Researcher: The target is the addiction module toxin RelE from the Terrabacteria group: MSVTFGKRGCEALLRKHPGLKARVAAAVESQIAHGLFKSKFATTERWEGQPIWECRVNEASAGSVRAAFSVRDGTAAVIYLSPTLQKRAFTAELNRFLRRRP

The starting binder is a nanobody, with both chains numbered sequentially: QVQLVETGGGLVQPGGSLRLSCTASGYTIRDYTSNWVRQAPGKGLEWLSGIMPGRGVTYYVDSVKGRFTISRDNAKNTLYLQMNSLQPDDTAVYFCARDDDDDNDTEDKKYWGQGTQVTVSS

Modelled complex:
């Protein structure tokens, strides 16, 4: 299983918290290894035709964050990371991020 | 008391069809994400399909796309899974599950039915 991180959605938080990348990758891999049965949709939007999932990740420096990810062909792409934990607020941020294409 | 009750499982031949039902009580089904999940003999749980609150955007795992259809009847407070072109690999206990409140920080789906057995065999 390969986990990639989208630069635009992830770089700022990953740079600020060096241990966060490994913790997010592990959490995403765990969700996928368990068949996504506990995973929740992050939004009604899609990423490259796939559902966007979310999970909550804890890391010593960052505290708790939410990650948005999608899964395709044995690869997980982490699209967006945020310290916003309330689900509705996170979804609103994510949707704004998705609409702001580079 | 939130309750989910699955019905409609049974024995079917390969290539056959079944429609599973999940009747919800204690909440309004339109207001939460609903899911179908299955567990094949000796295997872990596998998420199959979900339908989101409101307008009901649907999602499927790739292995069931085109064969399974999730739907919801809000007037009957009931979730459905139409399963077509069934194969022996689809043999499993099928569960419906409701996600937590959208404002809740838990990662677990709170409410599960007891499951209904689907067996696909010649």
């Amino acid at each position: 299983m390969s986990v990639t991180f989208g630069k635009r959605g992830c770089e700022a938080l990953l740079r600020k918290h060096p241990g966060l990348k490994a913790r997010v990758a592990a959490a995403v891999e765990s969700q996928i290894a368990h068949g996504l049965f506990k995973s929740k949709f992050a939004t009604t939007e899609r990423w490259e035709g796939q559902p966007i999932w979310e999970c909550r990740v804890n890391e010593a420096s960052a505290g708790s964050v939410r990650a948005a990810f999608s899964v395709r062909d044995g690869t997980a792409a982490v699209i967006y990371l945020s310290p916003t934990l309330q689900k509705r607020a996170f979804t609103a941020e994510l949707n704004r991020f998705l609409r702001r294409r580079p | 008391q939130v309750q989910l009750v699955e019905t409609g499982g049974g024995l079917v031949q390969p290539g056959g069809s079944l429609r599973l039902s999940c009747t919800a009580s204690g909440y309004t089904i339109r207001d939460y994400t609903s899911n179908w999940v299955r567990q094949a003999p000796g295997k872990g749980l596998e998420w199959l399909s979900g339908i989101m609150p409101g307008r009901g955007v649907t999602y499927y795992v790739d292995s069931v796309k085109g064969r399974f259809t999730i739907s919801r009847d809000n007037a009957k407070n009931t979730l459905y899974l139409q399963m077509n072109s069934l194969q022996p690999d689809d043999t499993a206990v099928y569960f419906c599950a409701r996600d937590d409140d959208d404002d809740n920080d838990t990662e677990d789906k709170k409410y599960w039915g007891q499951g209904t057995q689907v067996t696909v065999s010649s």

Modeller: All structures and all effects of sequence changes here are computed predictions, not measurements.

Researcher: The first round is N104Y, in the binder's CDR3 loop, where the asparagine has no consistent contact with the target. What is the impact on binding strength?

Modeller: Predicted binding strength decreases. The variant cannot be placed reliably on the target, so the contacts offer no explanation. The starting design remains the parent, on which new substitutions are made.

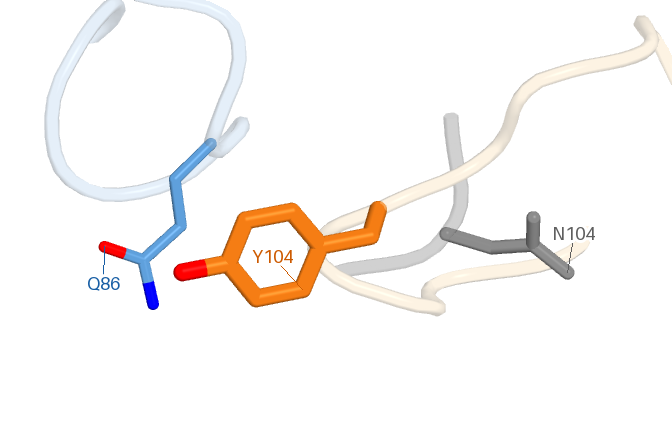
N104Y near target Q86, with the old side chain gray, the new one orange and target residues blue. Throughout, dashed lines are the polar contacts of just the one model drawn; a bond that most other predictions lack is treated as absent in the text.

Researcher: Binder D103 lies against target R88 and forms a salt bridge with it. Is binding increased, decreased or unchanged by D103W?

Modeller: Decreased, in the prediction, and the binding geometry becomes uncertain. Tryptophan cannot supply the negative charge that pairs with arginine, and its bulk may also be hard to fit.

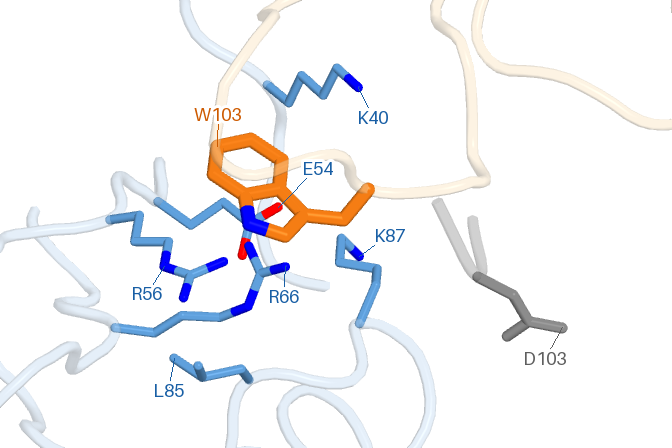
D103W, with the old binder laid onto the new pose, among target K40, E54, R56, R66, L85 and K87.

Researcher: In CDR2, M52 rests against target F41, T43 and T44. Is M52R a stronger or weaker binder than the parent?

Modeller: It is predicted to be weaker, with no dependable placement. Flexible, nonpolar methionine probably suits the phenyl ring and threonine methyl groups better than a charged side chain does.

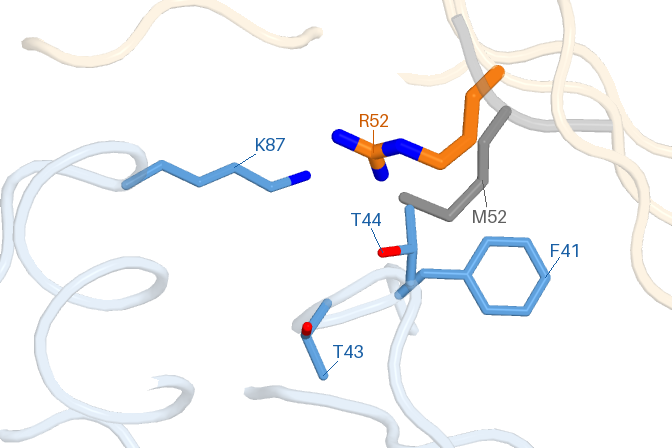
M52R with target F41, T43, T44 and K87.

Researcher: Binder D100 only grazes target K40. Can D100Q be regarded as beneficial for engaging the target?

Modeller: No, it is predicted to be detrimental. The new contacts are unresolved, but removing a negative charge near a lysine could cost attraction even where direct contact is slight.

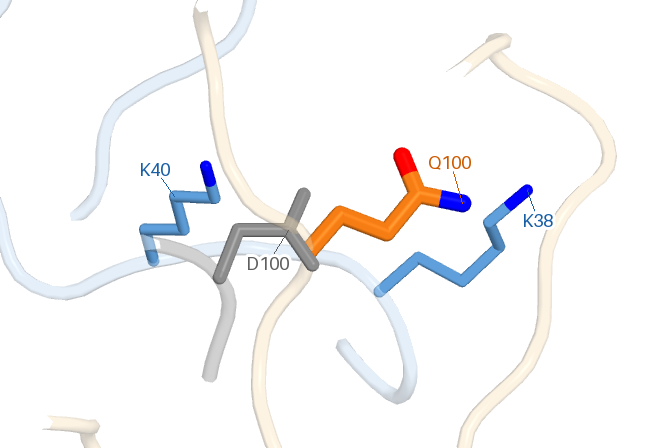
D100Q with target K38 and K40.

Researcher: Binder Y59 sits against target F41, R46 and P51 and hydrogen-bonds to the backbone of T43 and T44. Binder E107 brushes target K38 and R56. What does Y59W/E107L do to the interaction?

Modeller: It loosens the modelled interaction and leaves the pose in doubt. Losing the tyrosine hydroxyl, enlarging the ring or removing an acid near basic residues could each contribute.

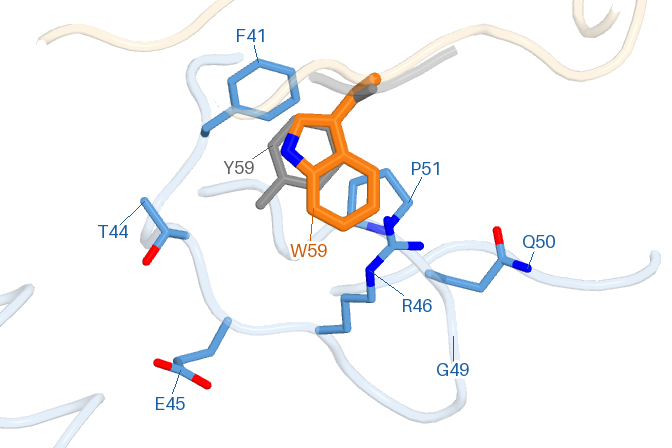
Y59W with target residues including F41, T44, R46 and P51.

Researcher: Binder T58 hydrogen-bonds through its backbone to target R46, while T106 in CDR3 has no regular partner. How does T58K/T106D affect binding strength?

Modeller: Predicted strength is essentially unaffected, so the parent stays. K58 keeps the bond, as is plausible for one made by the main chain, and D106 finds no lasting contact.

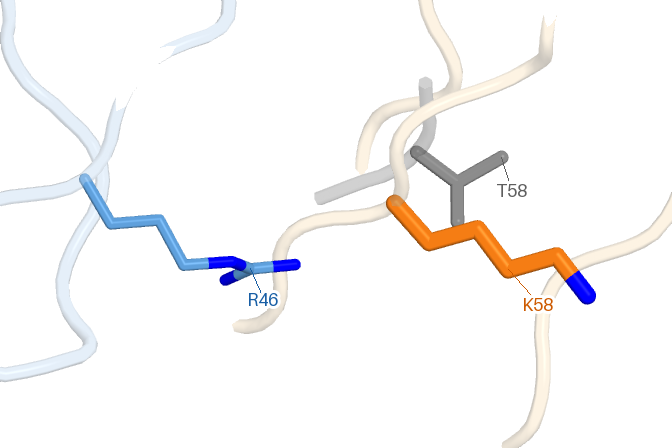
T58K with target R46.

Researcher: V57P/T106D pairs that same aspartate with a change at binder V57, which leans on target T44. How would you classify its effect on binding?

Modeller: Predicted binding is increased, and this becomes the parent. P57 still meets T44, and D106 now lies against target R56. Proline may steady CDR2, while aspartate complements the arginine. T106D brought no gain alongside T58K, which hints that proline matters, but neither substitution is tested alone.

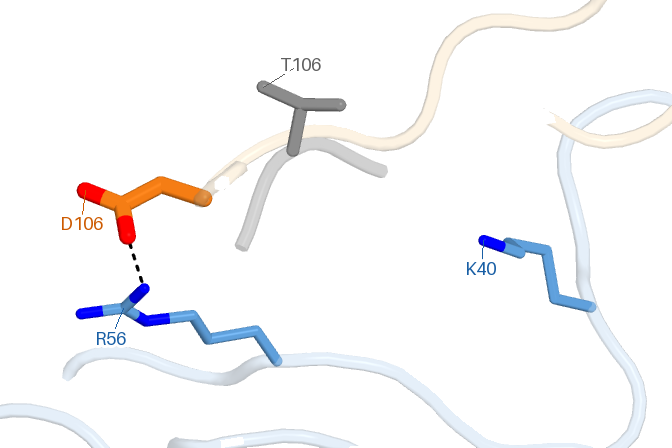
T106D with target K40 and R56.

Researcher: In this parent, Y59 contacts target F41, R46 and P51 and bonds to the T44 backbone, while binder D103 only skims target Q86 and R88. Is Y59K/D103E stronger or weaker?

Modeller: Much weaker, by prediction, with no trustworthy pose. D103E preserves the charge, so I suspect the swap of a ring for a positive chain beside target R46, though the two effects are not separated.

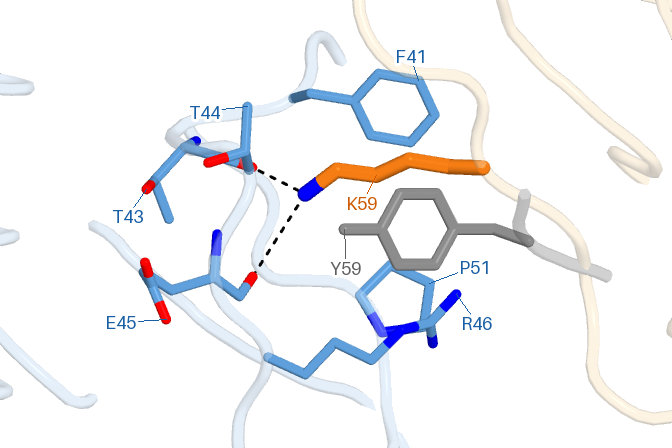
Y59K with target F41, T43, T44, E45, R46 and P51.

Researcher: Y59T/D103W replaces the same two binder residues. Is it beneficial for engagement?

Modeller: No, it is predicted to be highly detrimental, and its contacts cannot be assigned. Threonine is probably too short to cover the surface that tyrosine does, and D103W was already unfavorable alone in the starting design.

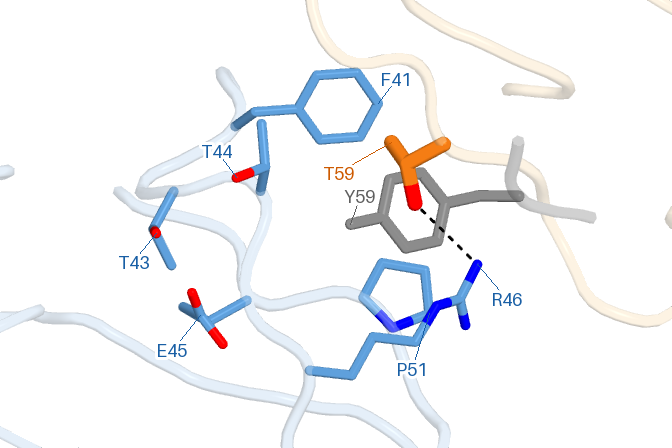
Y59T with target F41, T43, T44, E45, R46 and P51.

Researcher: Y59T/D105L removes that ring and also changes binder D105, which has no persistent target contact. What happens to the interaction?

Modeller: It is predicted to loosen greatly, again without a reliable placement. The shared Y59T points toward the lost ring, although exchanging an acid for leucine near a largely basic site may hurt too.

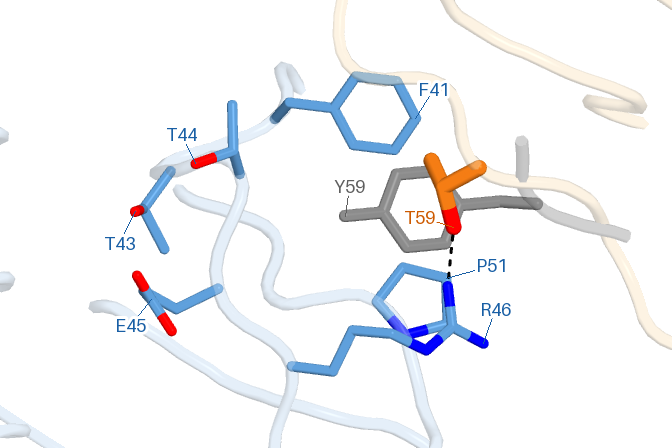
Y59T beside target residues including F41, T44, R46 and P51.

Researcher: Binder N104 now lightly touches target Q86, and binder E107 has no stable partner. What is the impact of N104Y/E107D?

Modeller: Computed binding strength increases, and both substitutions join the parent. Y104 rests on target Q86 and hydrogen-bonds through its own backbone to target R56, while D107 just reaches target K40. Binder D103 gains hydrogen bonds to the backbone of target K87 and R88, although binder D102 loses its contact with K87.

The loop appears to settle differently. Since N104Y alone hurt the starting design, its value probably depends on E107D, the inherited V57P/T106D, or both.

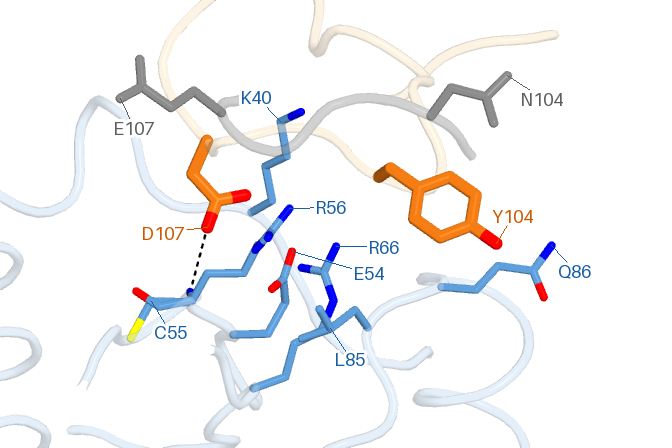
N104Y/E107D with target residues including K40, R56, L85 and Q86.

Researcher: In CDR1, T33 sits against target F41, and binder D107 has that marginal contact with target K40. Is binding increased, decreased or unchanged with T33L/D107F?

Modeller: Sharply decreased in the prediction, with no well-defined pose. Leucine might crowd F41, or phenylalanine might disturb the acidic CDR3 loop. The pair does not tell us which.

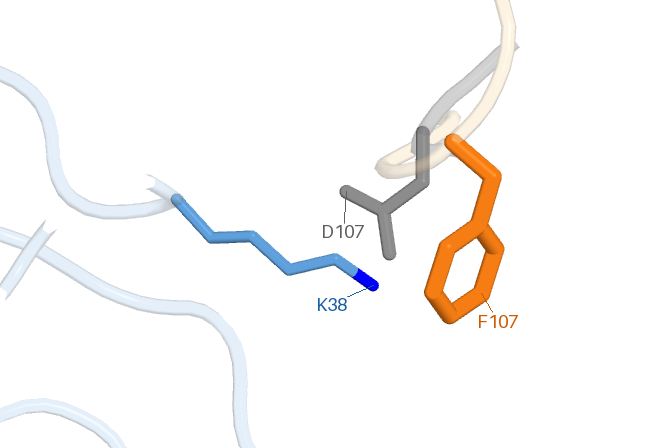
D107F with target K38, the old binder laid onto the new pose.

Researcher: Binder M52 contacts target F41, T43 and T44, and binder Y104 engages target R56 and Q86. Is M52R/Y104S stronger or weaker than the parent?

Modeller: It is expected to be far weaker, and where it would sit is unclear. M52R was unfavorable alone, and serine removes the ring that lay against Q86, so both patches may suffer.

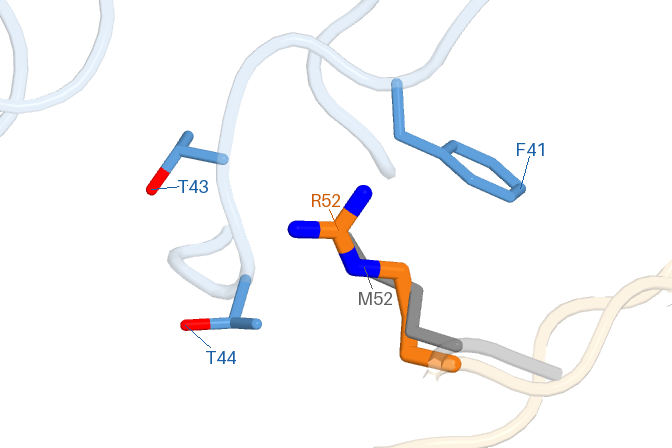
M52R with target F41, T43 and T44.

Researcher: P57A/Y104G changes that same tyrosine and the binder proline resting on target T44. Can it be regarded as beneficial?

Modeller: No, it is strongly detrimental to predicted binding. A57 has no sustained contact, and G104 only brushes target K40 and R56. Binder D103 also loses its packing and hydrogen bond with target Q86 and its backbone bond with target K87. Glycine's flexibility may unsettle its neighbors, but the lost proline contact could share the blame.

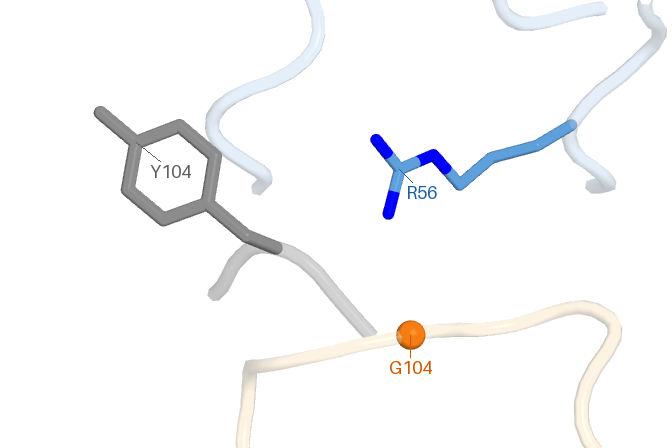
Y104G with target R56, the old binder laid onto the new pose.

Researcher: Binder P53, in CDR2, makes no consistent contact with the target. What does P53Y do to the interaction?

Modeller: It greatly loosens the modelled interaction, leaving no credible placement. Direct contacts don't explain this. Proline may shape the turn that presents binder M52, or tyrosine may simply not fit.

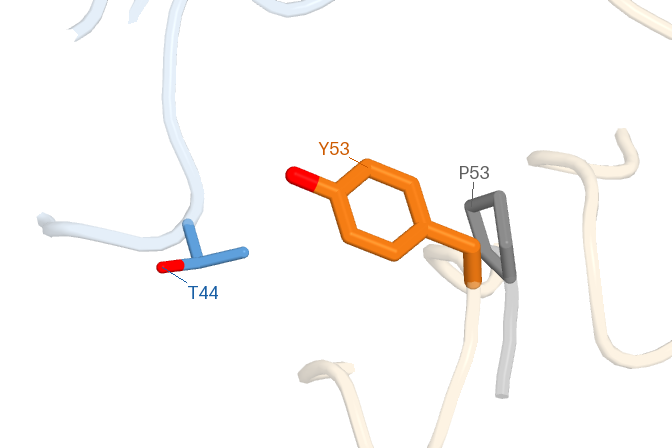
P53Y with target T44.

Researcher: Binder T33 lies against target F41, and binder G50 just grazes the same residue. How does T33M/G50A affect binding strength?

Modeller: Predicted strength decreases steeply, and the arrangement of the complex becomes uncertain. Both substitutions add bulk around F41, which suggests there is little spare room, though neither is isolated.

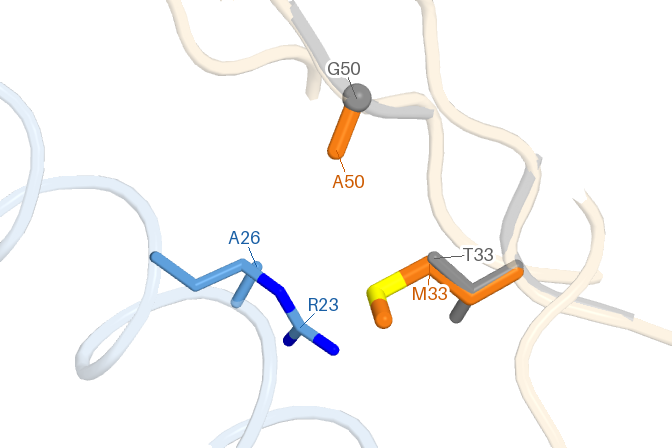
T33M/G50A with target R23 and A26, the old binder laid onto the new pose.

Researcher: G50L/Y59T changes that glycine and the binder tyrosine that meets target F41, T44, R46 and P51. How would you classify its effect?

Modeller: Predicted binding is greatly decreased, with no dependable contacts to read. Leucine may intrude on the space F41 occupies, while threonine removes a ring beside it. Every variant carrying Y59T has fared badly, but always with a second substitution.

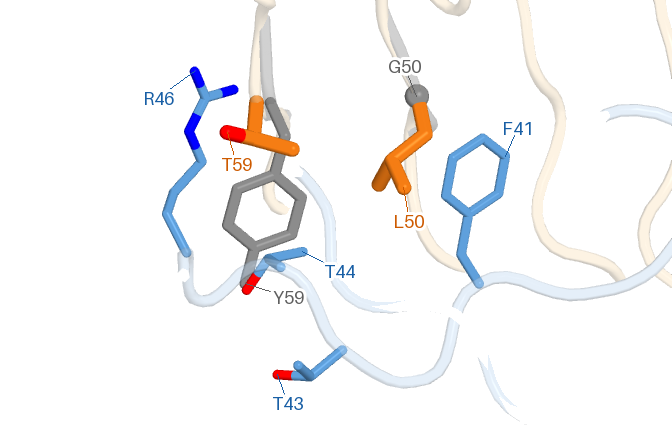
G50L/Y59T with target F41, T43, T44 and R46, the old binder laid onto the new pose.

Researcher: The parent's Y59 still lies against target F41, R46 and P51 and bonds to the T44 backbone. Is Y59H stronger or weaker?

Modeller: Much stronger, according to the prediction, and it becomes the parent. H59 keeps those packing partners but hydrogen-bonds to target R46 in place of the T44 backbone. As the only substitution, it earns the credit.

A compact ring probably preserves the flat surface while placing a nitrogen where, in neutral histidine, it can accept a bond from arginine. That would fit the losses in variants carrying bulkier tryptophan or ringless lysine and threonine.

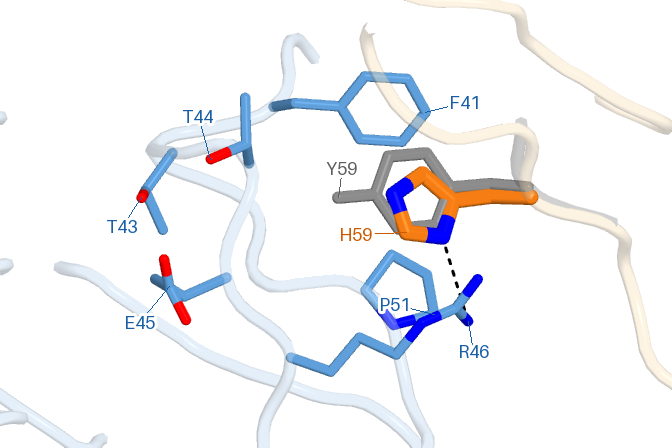
Y59H with target F41, T43, T44, E45, R46 and P51.

Researcher: Binder D99 makes glancing contact with target K40, and binder D100 hydrogen-bonds to that lysine through its own backbone. Is D99L/D100S beneficial for engagement?

Modeller: No, it is predicted to be very detrimental, and no reliable pose emerges. Serine could in principle keep a backbone bond, so lost negative charge or an altered loop shape seems the likelier cause. The earlier loss with D100Q is consistent with that.

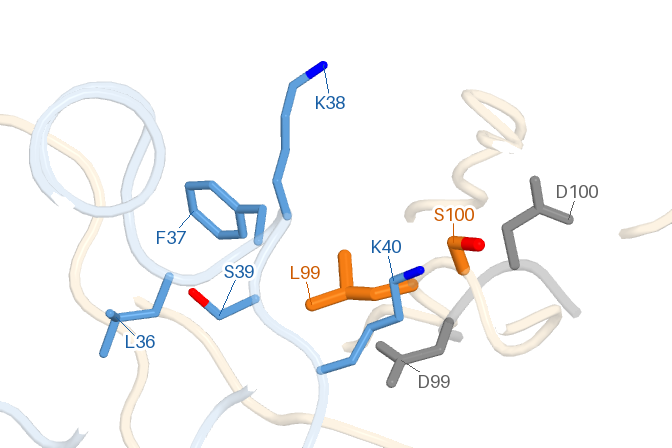
D99L/D100S with target L36, F37, K38, S39 and K40, the old binder laid onto the new pose.

Researcher: Which design is best overall?

Modeller: The one carrying V57P/Y59H/N104Y/T106D/E107D. It is predicted to bind far better than the start, and its interface is modelled with confidence. Its sequence is: QVQLVETGGGLVQPGGSLRLSCTASGYTIRDYTSNWVRQAPGKGLEWLSGIMPGRGPTHYVDSVKGRFTISRDNAKNTLYLQMNSLQPDDTAVYFCARDDDDDYDDDDKKYWGQGTQVTVSS

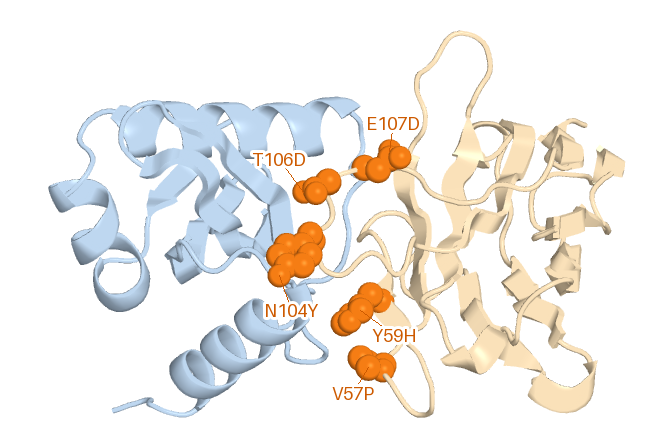
The whole final complex, with the target pale blue, the binder pale orange and side chains that differ from the start as orange spheres.

Researcher: What does this target want from a binder?

Modeller: The predictions favor a close fit around target F41, supplied by binder T33, W47, M52 and H59. That suggests a small side chain at 33, a flexible nonpolar one at 52 and a compact, hydrogen-bonding ring at 59. Nearby, binder P57 meets target T44, and the backbone of binder T58 holds target R46. The framework contributes too: L45 and W112 contact target F37, while W47 also touches target L36 and W53 and bonds to the G35 backbone. Those hydrophobic framework residues were never varied.

In CDR3, they favor acidic residues facing the target's basic ones. In the final model, D105 forms salt bridges with target K40 and R66, and D106 forms one with target R56. Binder D100 bonds to target K40, and binder D103 to target Q86, K87 and R88. Within this loop, tyrosine at 104 covers target L85 and Q86. The charge match is imperfect, since binder D105 is close to target E54 and binder D62 to target D73.

The predictions argue against arginine at binder position 52, tyrosine in place of P53, and removing the acids at 100 or 103. With less certainty, because the substitutions came in pairs, they also disfavor added bulk at 33 and 50, hydrophobic replacements for the acids at 99, 105 and 107, and giving up the ring at 59 or, once the loop has settled around it, at 104.